# Mutational analysis of a nanobody against an Acholeplasmataceae ribosomal-domain protein

The target was the ribosomal protein eL8/eL30/eS12/Gadd45 domain-containing protein from Acholeplasmataceae.

Target sequence: MEKTSALQVLGLANRANELVLGYDPVLSSIQKNKVKLVLIASDASSKTKDTFSKKCFFYKIEMLVVFTSSELSQALGRKTKIVGIKDQGFGELIKKRIEVK

Starting nanobody, numbered sequentially along the chain: QVQLVESGGGLVQAGGSLRLSCAASERTSSLRWMGWFRQAPGKEREFVAAILLKYGVADYADSVKGRFTISRDNNKNTISLQMNSLKPEDTAVYYCAAKTRPSFITSAEDWDHWGQGTQVTVSS

The two are predicted to dock like this:
Amino acid sequence: MEKTSALQVLGLANRANELVLGYDPVLSSIQKNKVKLVLIASDASSKTKDTFSKKCFFYKIEMLVVFTSSELSQALGRKTKIVGIKDQGFGELIKKRIEVK
Amino acid sequence: QVQLVESGGGLVQAGGSLRLSCAASERTSSLRWMGWFRQAPGKEREFVAAILLKYGVADYADSVKGRFTISRDNNKNTISLQMNSLKPEDTAVYYCAAKTRPSFITSAEDWDHWGQGTQVTVSS
Repeated sequence: MEKTSALQVLGLANRANELVLGYDPVLSSIQKNKVKLVLIASDASSKTKDTFSKKCFFYKIEMLVVFTSSELSQALGRKTKIVGIKDQGFGELIKKRIEVK
Repeated sequence: QVQLVESGGGLVQAGGSLRLSCAASERTSSLRWMGWFRQAPGKEREFVAAILLKYGVADYADSVKGRFTISRDNNKNTISLQMNSLKPEDTAVYYCAAKTRPSFITSAEDWDHWGQGTQVTVSS
């Protein structure tokens, strides 16, 4: 598994305007079915992970906990712990790069 | 109904190059991925390369990285595979494929449109 390769795809998706960043924007996007994959930083609080896990389960959206907030922030050029991916293709590519089925 | 037509296969010496092309018969805004798989005699069809048509973002099997380049044309109806530094182990029938369904991109069973295949033979 190459975290660097997957983070590069995340950077591409950001430049393509296919990401939603932040707690409230991503939560709203889950509820509106606007995102296809959610990434939560591994160092996010247990409360945050629980909230998003429940919402993603309810709305049938996949959630992954793979990257630290430092890794996400470095890849995206801003501080962030919560990322929603709008485009199904970018989601599929990110999963392939971290070898998640 | 999408039809895929491959061209560009043939016989080449090891170290040589070939360029494959694949044209889709219809406008393809519903197609998410196009790509290439290959099948050597006695083996299963294996993933080679794919391109996310909307954004032109490519992905490759490890065995071809750095040697093969997938690209799309401006109208997104045609993809190409530039194959450089060819090796005898690249010998196979190469199939163009397209995918609309959300699923794993390297599993041939998840691709829903296929071309007829074109033979690539690399002699040593």

All structures and effects on binding were predicted computationally, and none was measured.

## 1. Tyr55His/Ser103His

In the starting nanobody, which served as the first reference, Tyr55 of CDR2 lay against target Ala16, Glu18 and Phe90 and hydrogen-bonded to Glu18. Ser103 of CDR3 made a backbone hydrogen bond to target Glu92. Tyr55His/Ser103His was a predicted loss for binding and was discarded. The mutant could not be placed reliably on the target. The shorter histidine may have failed to reproduce the tyrosine's contacts, although either mutation could have been responsible.

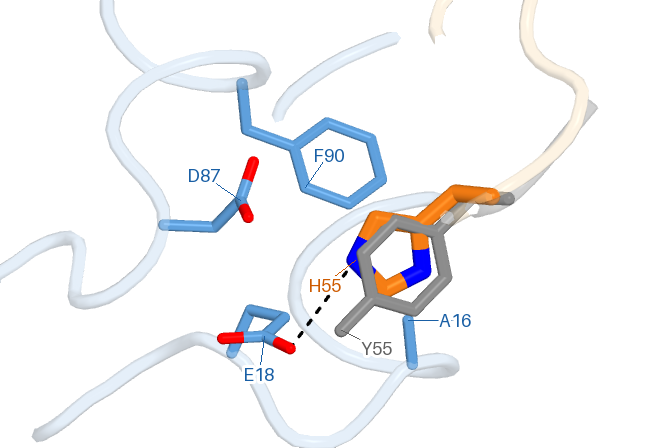
Tyr55His with target Ala16, Glu18, Asp87 and Phe90; close-ups show the old side chain in gray, the new one in orange and target residues in blue. These views use one predicted model apiece and draw its polar contacts as dashes; the discussion ignores those that don't recur across predictions.

## 2. Val57Asp/Lys99Asp

Val57 of CDR2 rested on target Phe90, while Lys99 of CDR3 only grazed target Glu92. With aspartate at both positions, the mutant was predicted to underperform the reference by a wide margin. No dependable binding pose emerged. Plausibly, one carboxylate was costly to bury beside the aromatic ring and the other was repelled by the glutamate.

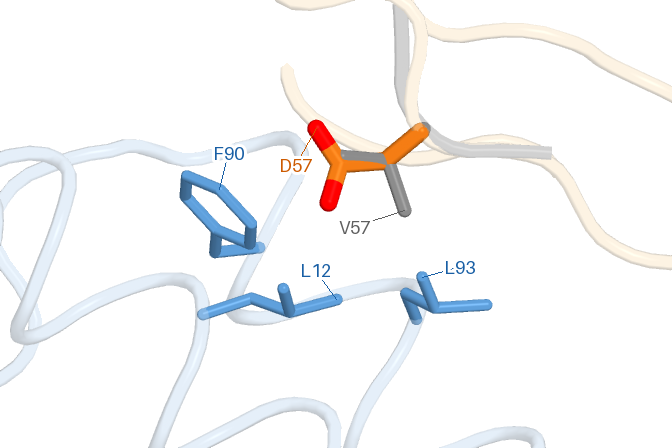
Val57Asp, superimposed on the reference pose, with target Leu12, Phe90 and Leu93.

## 3. Trp33Phe

Trp33 of CDR1 contacted target Gly89 and Leu93 and donated a hydrogen bond to Glu92. When phenylalanine was introduced, predicted binding improved greatly, and this mutant became the reference. Phe33 gave up the hydrogen bond but packed against all three residues. Binder Leu52 also reached target Leu93, and binder Lys99 formed a salt bridge with target Glu92. The smaller ring probably allowed the surrounding loops to settle more closely on the target helix.

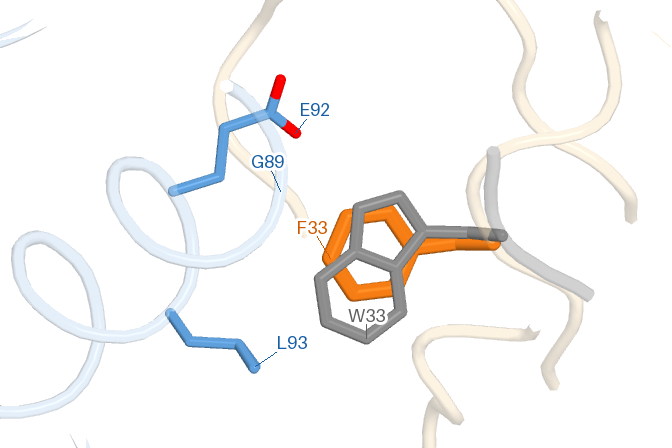
Trp33Phe with target Gly89, Glu92 and Leu93.

## 4. Lys99Tyr/Ile105Thr

In CDR3, Lys99 now paired with target Glu92, and Ile105 lay against target Lys96. Modelled engagement of the target by the Lys99Tyr/Ile105Thr mutant waned sharply, so the reference was retained. The mutant's position on the target was uncertain. Tyrosine cannot supply the positive charge, and threonine offers less nonpolar surface to the lysine's aliphatic stem, so both mutations may have contributed.

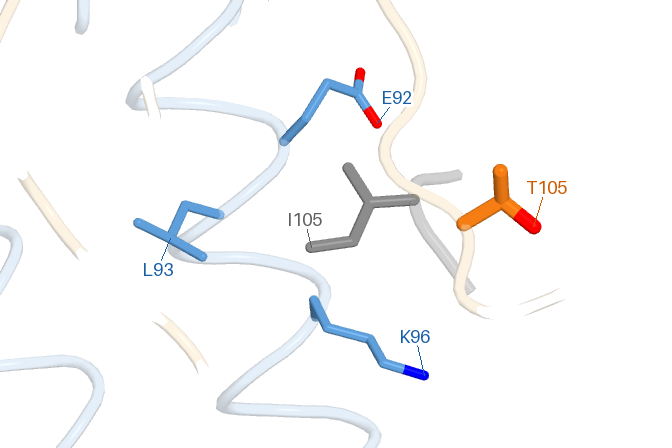
Ile105Thr with target Glu92, Leu93 and Lys96.

## 5. Arg32His/Phe104Gln

Arg32 of CDR1 touched target Gln88 and Gly89 and formed a salt bridge with Glu92. Phe104 of CDR3 covered target Lys95, Lys96, Val100 and Lys101. Once Arg32His/Phe104Gln was introduced, the nanobody became a weaker predicted binder, and the pair was dropped. His32 kept the Gln88 contact and hydrogen-bonded to the Gly89 backbone but made no salt bridge, while Gln104 had no stable partner. The new bond apparently could not offset the lost charge pairing and aromatic packing.

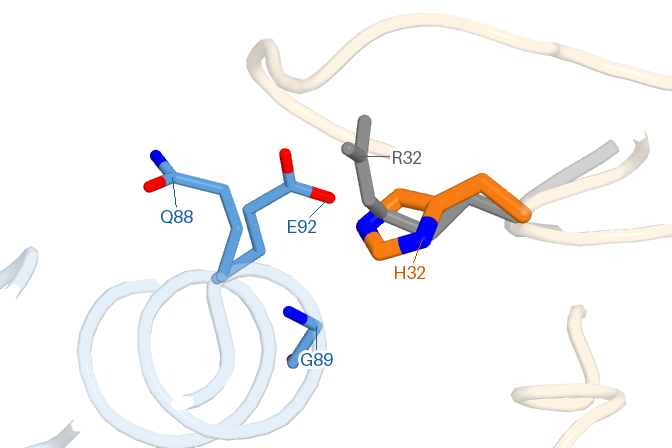
Arg32His with target Gln88, Gly89 and Glu92.

## 6. Thr100Ser/Ser103Gly

Thr100 of CDR3 had no consistent contact with the target, and nearby Ser103 made its backbone hydrogen bond to target Glu92. Thr100Ser/Ser103Gly was a large predicted gain for binding and was carried forward. Ser100 likewise had no steady partner, Gly103 preserved the hydrogen bond, and binder Arg32 lost its salt bridge to Glu92. These contacts did not explain the gain. Smaller side chains may have eased the loop into its bound conformation.

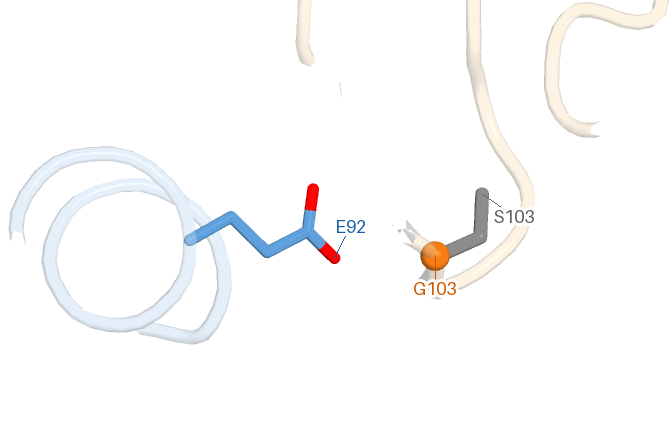
Ser103Gly with target Glu92.

## 7. Leu52Asp/Asp59Gln

Within CDR2, Leu52 sat on target Gly89, Phe90 and Leu93. Binder Asp59 touched target Leu93 and Lys96 and formed salt bridges with Lys96 and Arg97. Leu52Asp/Asp59Gln fell far below the reference in predicted binding and was rejected. No credible complex was obtained. The pair put a charge on a hydrophobic patch and removed one from a basic patch, and either change could have been damaging.

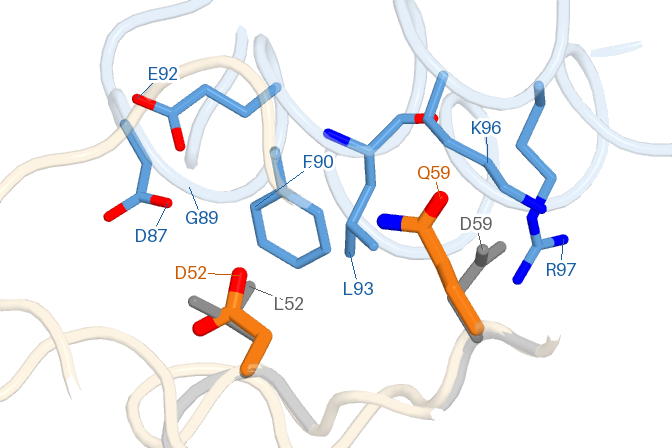
Leu52Asp/Asp59Gln, superimposed on the reference pose, with target residues including Gly89, Phe90, Leu93, Lys96 and Arg97.

## 8. Leu31Phe/Thr106Gly

Leu31 of CDR1 made no lasting target contact, whereas Thr106 of CDR3 leaned on target Lys96. With Leu31Phe/Thr106Gly introduced, computed binding improved, and the mutant became the reference. Phe31 found no stable partner, and Gly106 scarcely reached Lys96.

Elsewhere, binder Arg32 regained its salt bridge to target Glu92, and framework Phe47 met Lys96. Binder Asp59 shifted its packing from target Leu93 and Lys96 to Arg97, and binder Tyr60 lost a backbone hydrogen bond to Lys96. Removing the threonine side chain may have permitted this rearrangement, although a contribution from Phe31 could not be excluded.

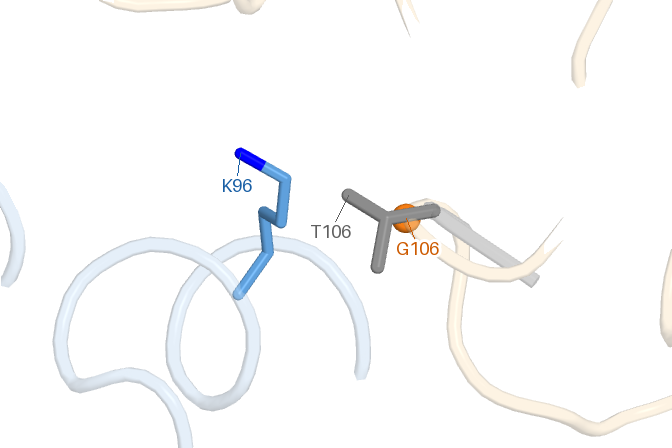
Thr106Gly with target Lys96.

## 9. Pro102Lys/Gly106Val

Pro102 of CDR3 contacted target Gln88, and binder Gly106 lay just within reach of target Lys96. Predicted engagement by the Pro102Lys/Gly106Val mutant fell steeply, leaving the reference unchanged. Its pose was too uncertain for contacts to be assigned. Replacing a constrained proline and a flexible glycine together may have altered the shape of CDR3.

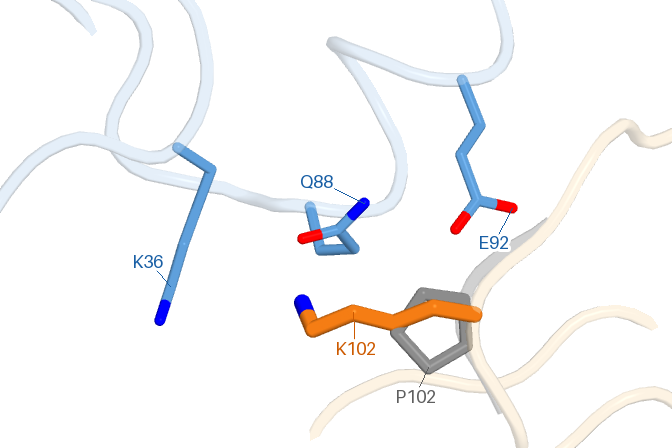
Pro102Lys, superimposed on the reference pose, with target Lys36, Gln88 and Glu92.

## 10. Leu52Pro

Binder Leu52, which covered target Gly89, Phe90 and Leu93, was next mutated alone. With proline there, the nanobody became a much weaker predicted binder, and leucine was kept. No well-defined complex resulted. Proline probably lacked the reach to cover this nonpolar surface and may also have distorted the CDR2 backbone.

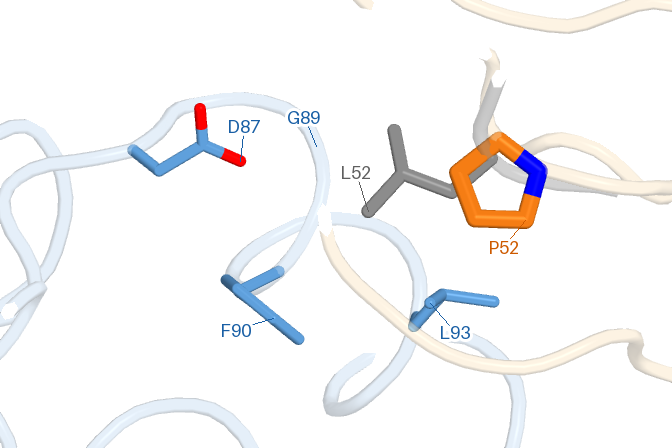
Leu52Pro, superimposed on the reference pose, with target Asp87, Gly89, Phe90 and Leu93.

## 11. Gly103Phe/Ser107Gln

In CDR3, Gly103 hydrogen-bonded through its backbone to target Glu92, and Ser107 brushed target Lys101. Gly103Phe/Ser107Gln was a large loss for predicted binding and was not adopted. Both new residues kept those interactions. Binder Phe104 gained contact with target Lys95, while binder Asp59 stopped packing against target Arg97. Such modest shifts did not account for the loss, which may instead have reflected strain in the loop.

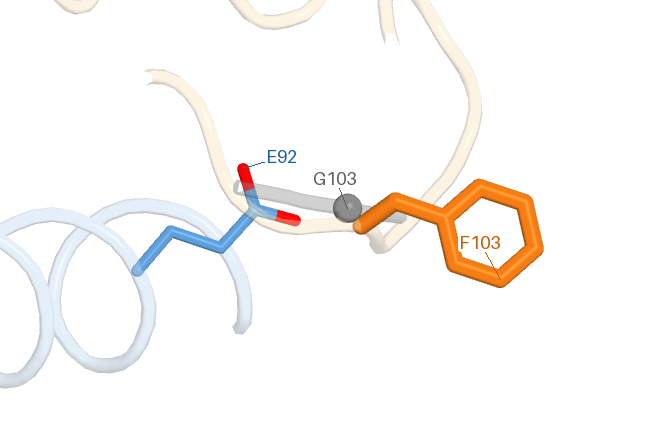
Gly103Phe with target Glu92.

## 12. Arg32Tyr/Gly106Leu

Binder Arg32 lay across target Gln88 and Gly89 and paired with Glu92, while binder Gly106 made only marginal contact with target Lys96. Arg32Tyr/Gly106Leu was computed to underperform the reference severely and was set aside. Tyr32 retained only Gln88. Leu106 packed against Lys96, and binder Asp59 and Tyr60 recovered the contacts they had lost in mutant 8. Extra contact around Lys96 thus brought no net benefit. The lost arginine interactions, the bulk at position 106, or both probably caused the decline.

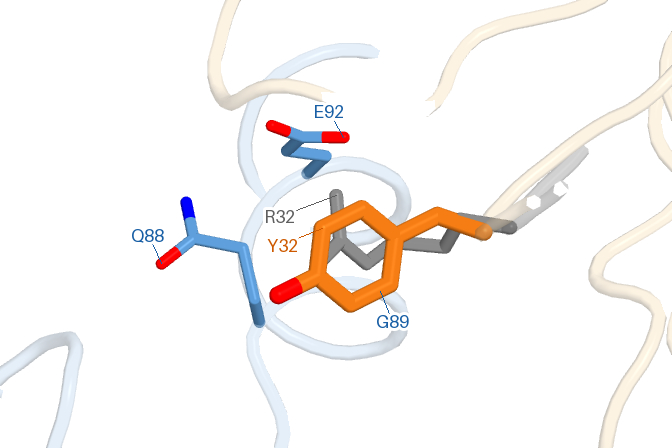
Arg32Tyr with target Gln88, Gly89 and Glu92.

## 13. Tyr55Lys/Ala58Lys

Tyr55 of CDR2 spanned target Ala16, Glu18 and Phe90, with a hydrogen bond to Glu18, and binder Ala58 made a backbone hydrogen bond to target Arg97. When both became lysine, modelled binding weakened greatly, and the reference stood. Lys55 touched only Phe90, forming no salt bridge with Glu18. Lys58 kept the backbone bond, but binder Pro102 lost contact with target Gln88. The tyrosine's ring and hydroxyl seemed to suit this site better than a complementary charge, though a lysine near Arg97 may also have been unfavorable.

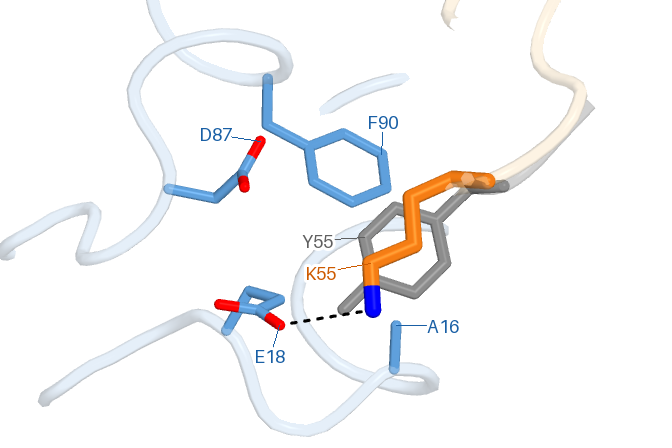
Tyr55Lys with target Ala16, Glu18, Asp87 and Phe90.

## 14. Ser100Asp/Gly103Ser

Ser100 of CDR3 had no regular target partner, and binder Gly103 held the backbone hydrogen bond to target Glu92. Predicted engagement by the Ser100Asp/Gly103Ser mutant waned, and neither mutation was kept. Asp100 made no stable contact, and Ser103 only skimmed Glu92. Because serine had supported the hydrogen bond in earlier designs, its loss may have depended on the surrounding sequence, including the new aspartate.

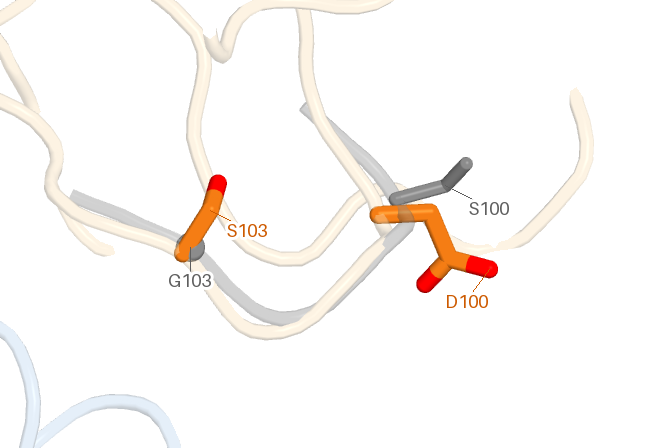
Ser100Asp/Gly103Ser, with no target residue near enough to be drawn.

## 15. Leu52Ile

Binder Leu52, seated on target Gly89, Phe90 and Leu93, was exchanged for its isomer. Once isoleucine was introduced, the nanobody was expected to bind more weakly, so leucine remained. Ile52 contacted the same residues. However, target Leu93 lost binder Phe33 while gaining binder Asp59, and the salt bridge between binder Arg32 and target Glu92 disappeared. Branching closer to the backbone probably shifted the fit, suggesting that shape mattered here as well as hydrophobicity.

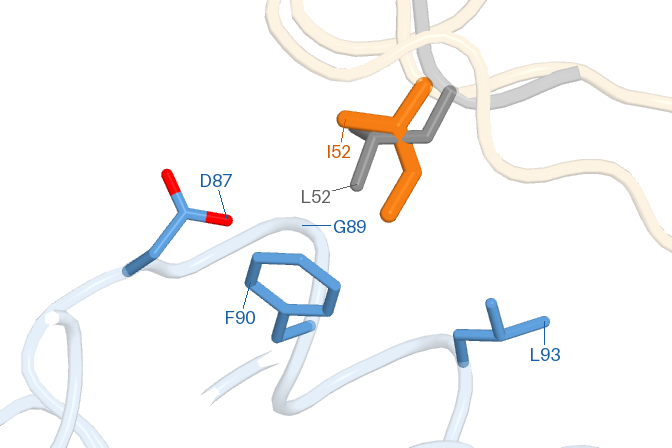
Leu52Ile with target Asp87, Gly89, Phe90 and Leu93.

## 16. Asp59Arg/Phe104Ile

Asp59 of CDR2 formed salt bridges with target Lys96 and Arg97, and Phe104 of CDR3 rested against target Lys96, Val100 and Lys101. Asp59Arg/Phe104Ile was a heavy predicted loss for binding and was discarded. The mutant had no reliable orientation on the target. Arginine was probably repelled by the two basic residues, and isoleucine may have covered the target's C-terminus less well than the aromatic ring.

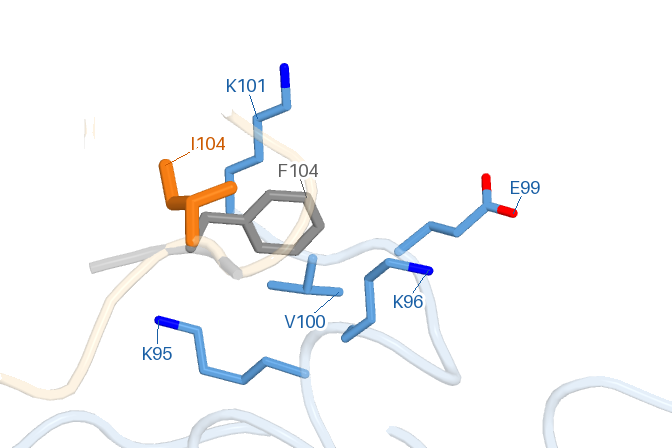
Phe104Ile, superimposed on the reference pose, with target Lys95, Lys96, Glu99, Val100 and Lys101.

## 17. Phe33Asn/Pro102Glu

Phe33 of CDR1 lay on target Gly89, Glu92 and Leu93, and Pro102 of CDR3 touched target Gln88. Phe33Asn/Pro102Glu trailed the reference by far in predicted binding and was rejected. Glu102 still contacted Gln88, but Asn33 made only a glancing contact with Glu92. Binder Leu52 and Val57 also lost target Leu93 and Phe90, respectively. Removing the ring probably loosened the hydrophobic cluster, although loss of the proline may have added to the effect.

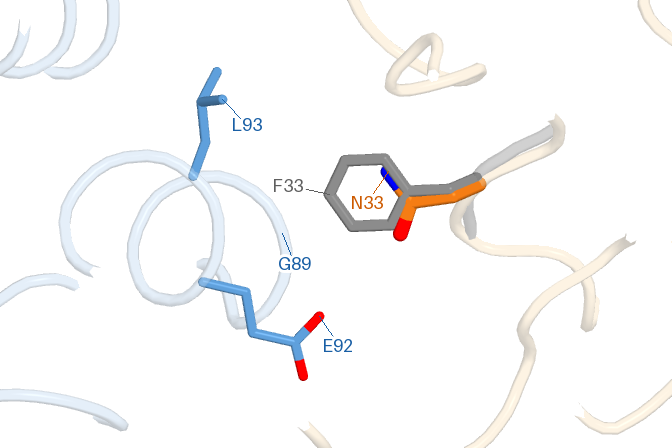
Phe33Asn with target Gly89, Glu92 and Leu93.

## Final design and preferences of the target

The best design was mutant 8, which carried Leu31Phe/Trp33Phe/Thr100Ser/Ser103Gly/Thr106Gly. Its interface was modelled with confidence, and its predicted binding was far better than that of the starting nanobody.

Final sequence: QVQLVESGGGLVQAGGSLRLSCAASERTSSFRFMGWFRQAPGKEREFVAAILLKYGVADYADSVKGRFTISRDNNKNTISLQMNSLKPEDTAVYYCAAKSRPGFIGSAEDWDHWGQGTQVTVSS

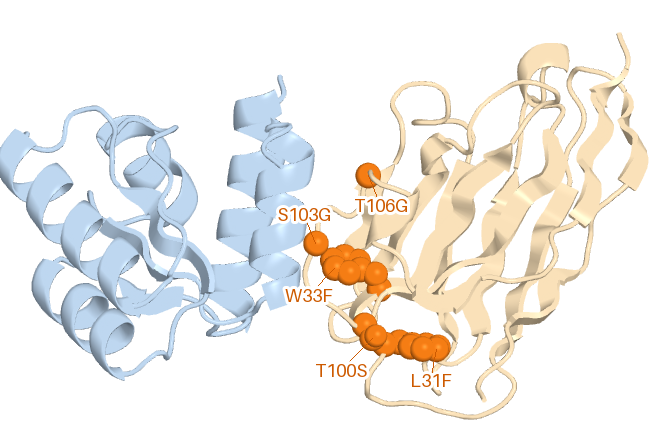
The final complex, with the target in pale blue, the binder in pale orange and side chains that differ from the start as orange spheres.

The predictions favored a closely fitted hydrophobic center on the target helix bearing Gly89, Phe90 and Leu93. Single mutations gave the firmest evidence: phenylalanine surpassed tryptophan at binder position 33, and leucine surpassed isoleucine and proline at 52. Binder Val57 extended this patch to target Leu12, and binder Tyr55 to target Ala16 and Glu18.

The remaining preferences rested on paired mutations and were less certain. Around the center, the predictions favored complementary charges, with binder Arg32 and Lys99 facing target Glu92 and binder Asp59 facing target Lys96 and Arg97. In CDR3 they favored proline at 102, an aromatic ring at 104, a nonpolar side chain at 105, and glycine at 103 and 106. They argued against charged or polar residues in the binder's hydrophobic patch, removal or reversal of the paired charges, and bulky side chains in place of those two glycines.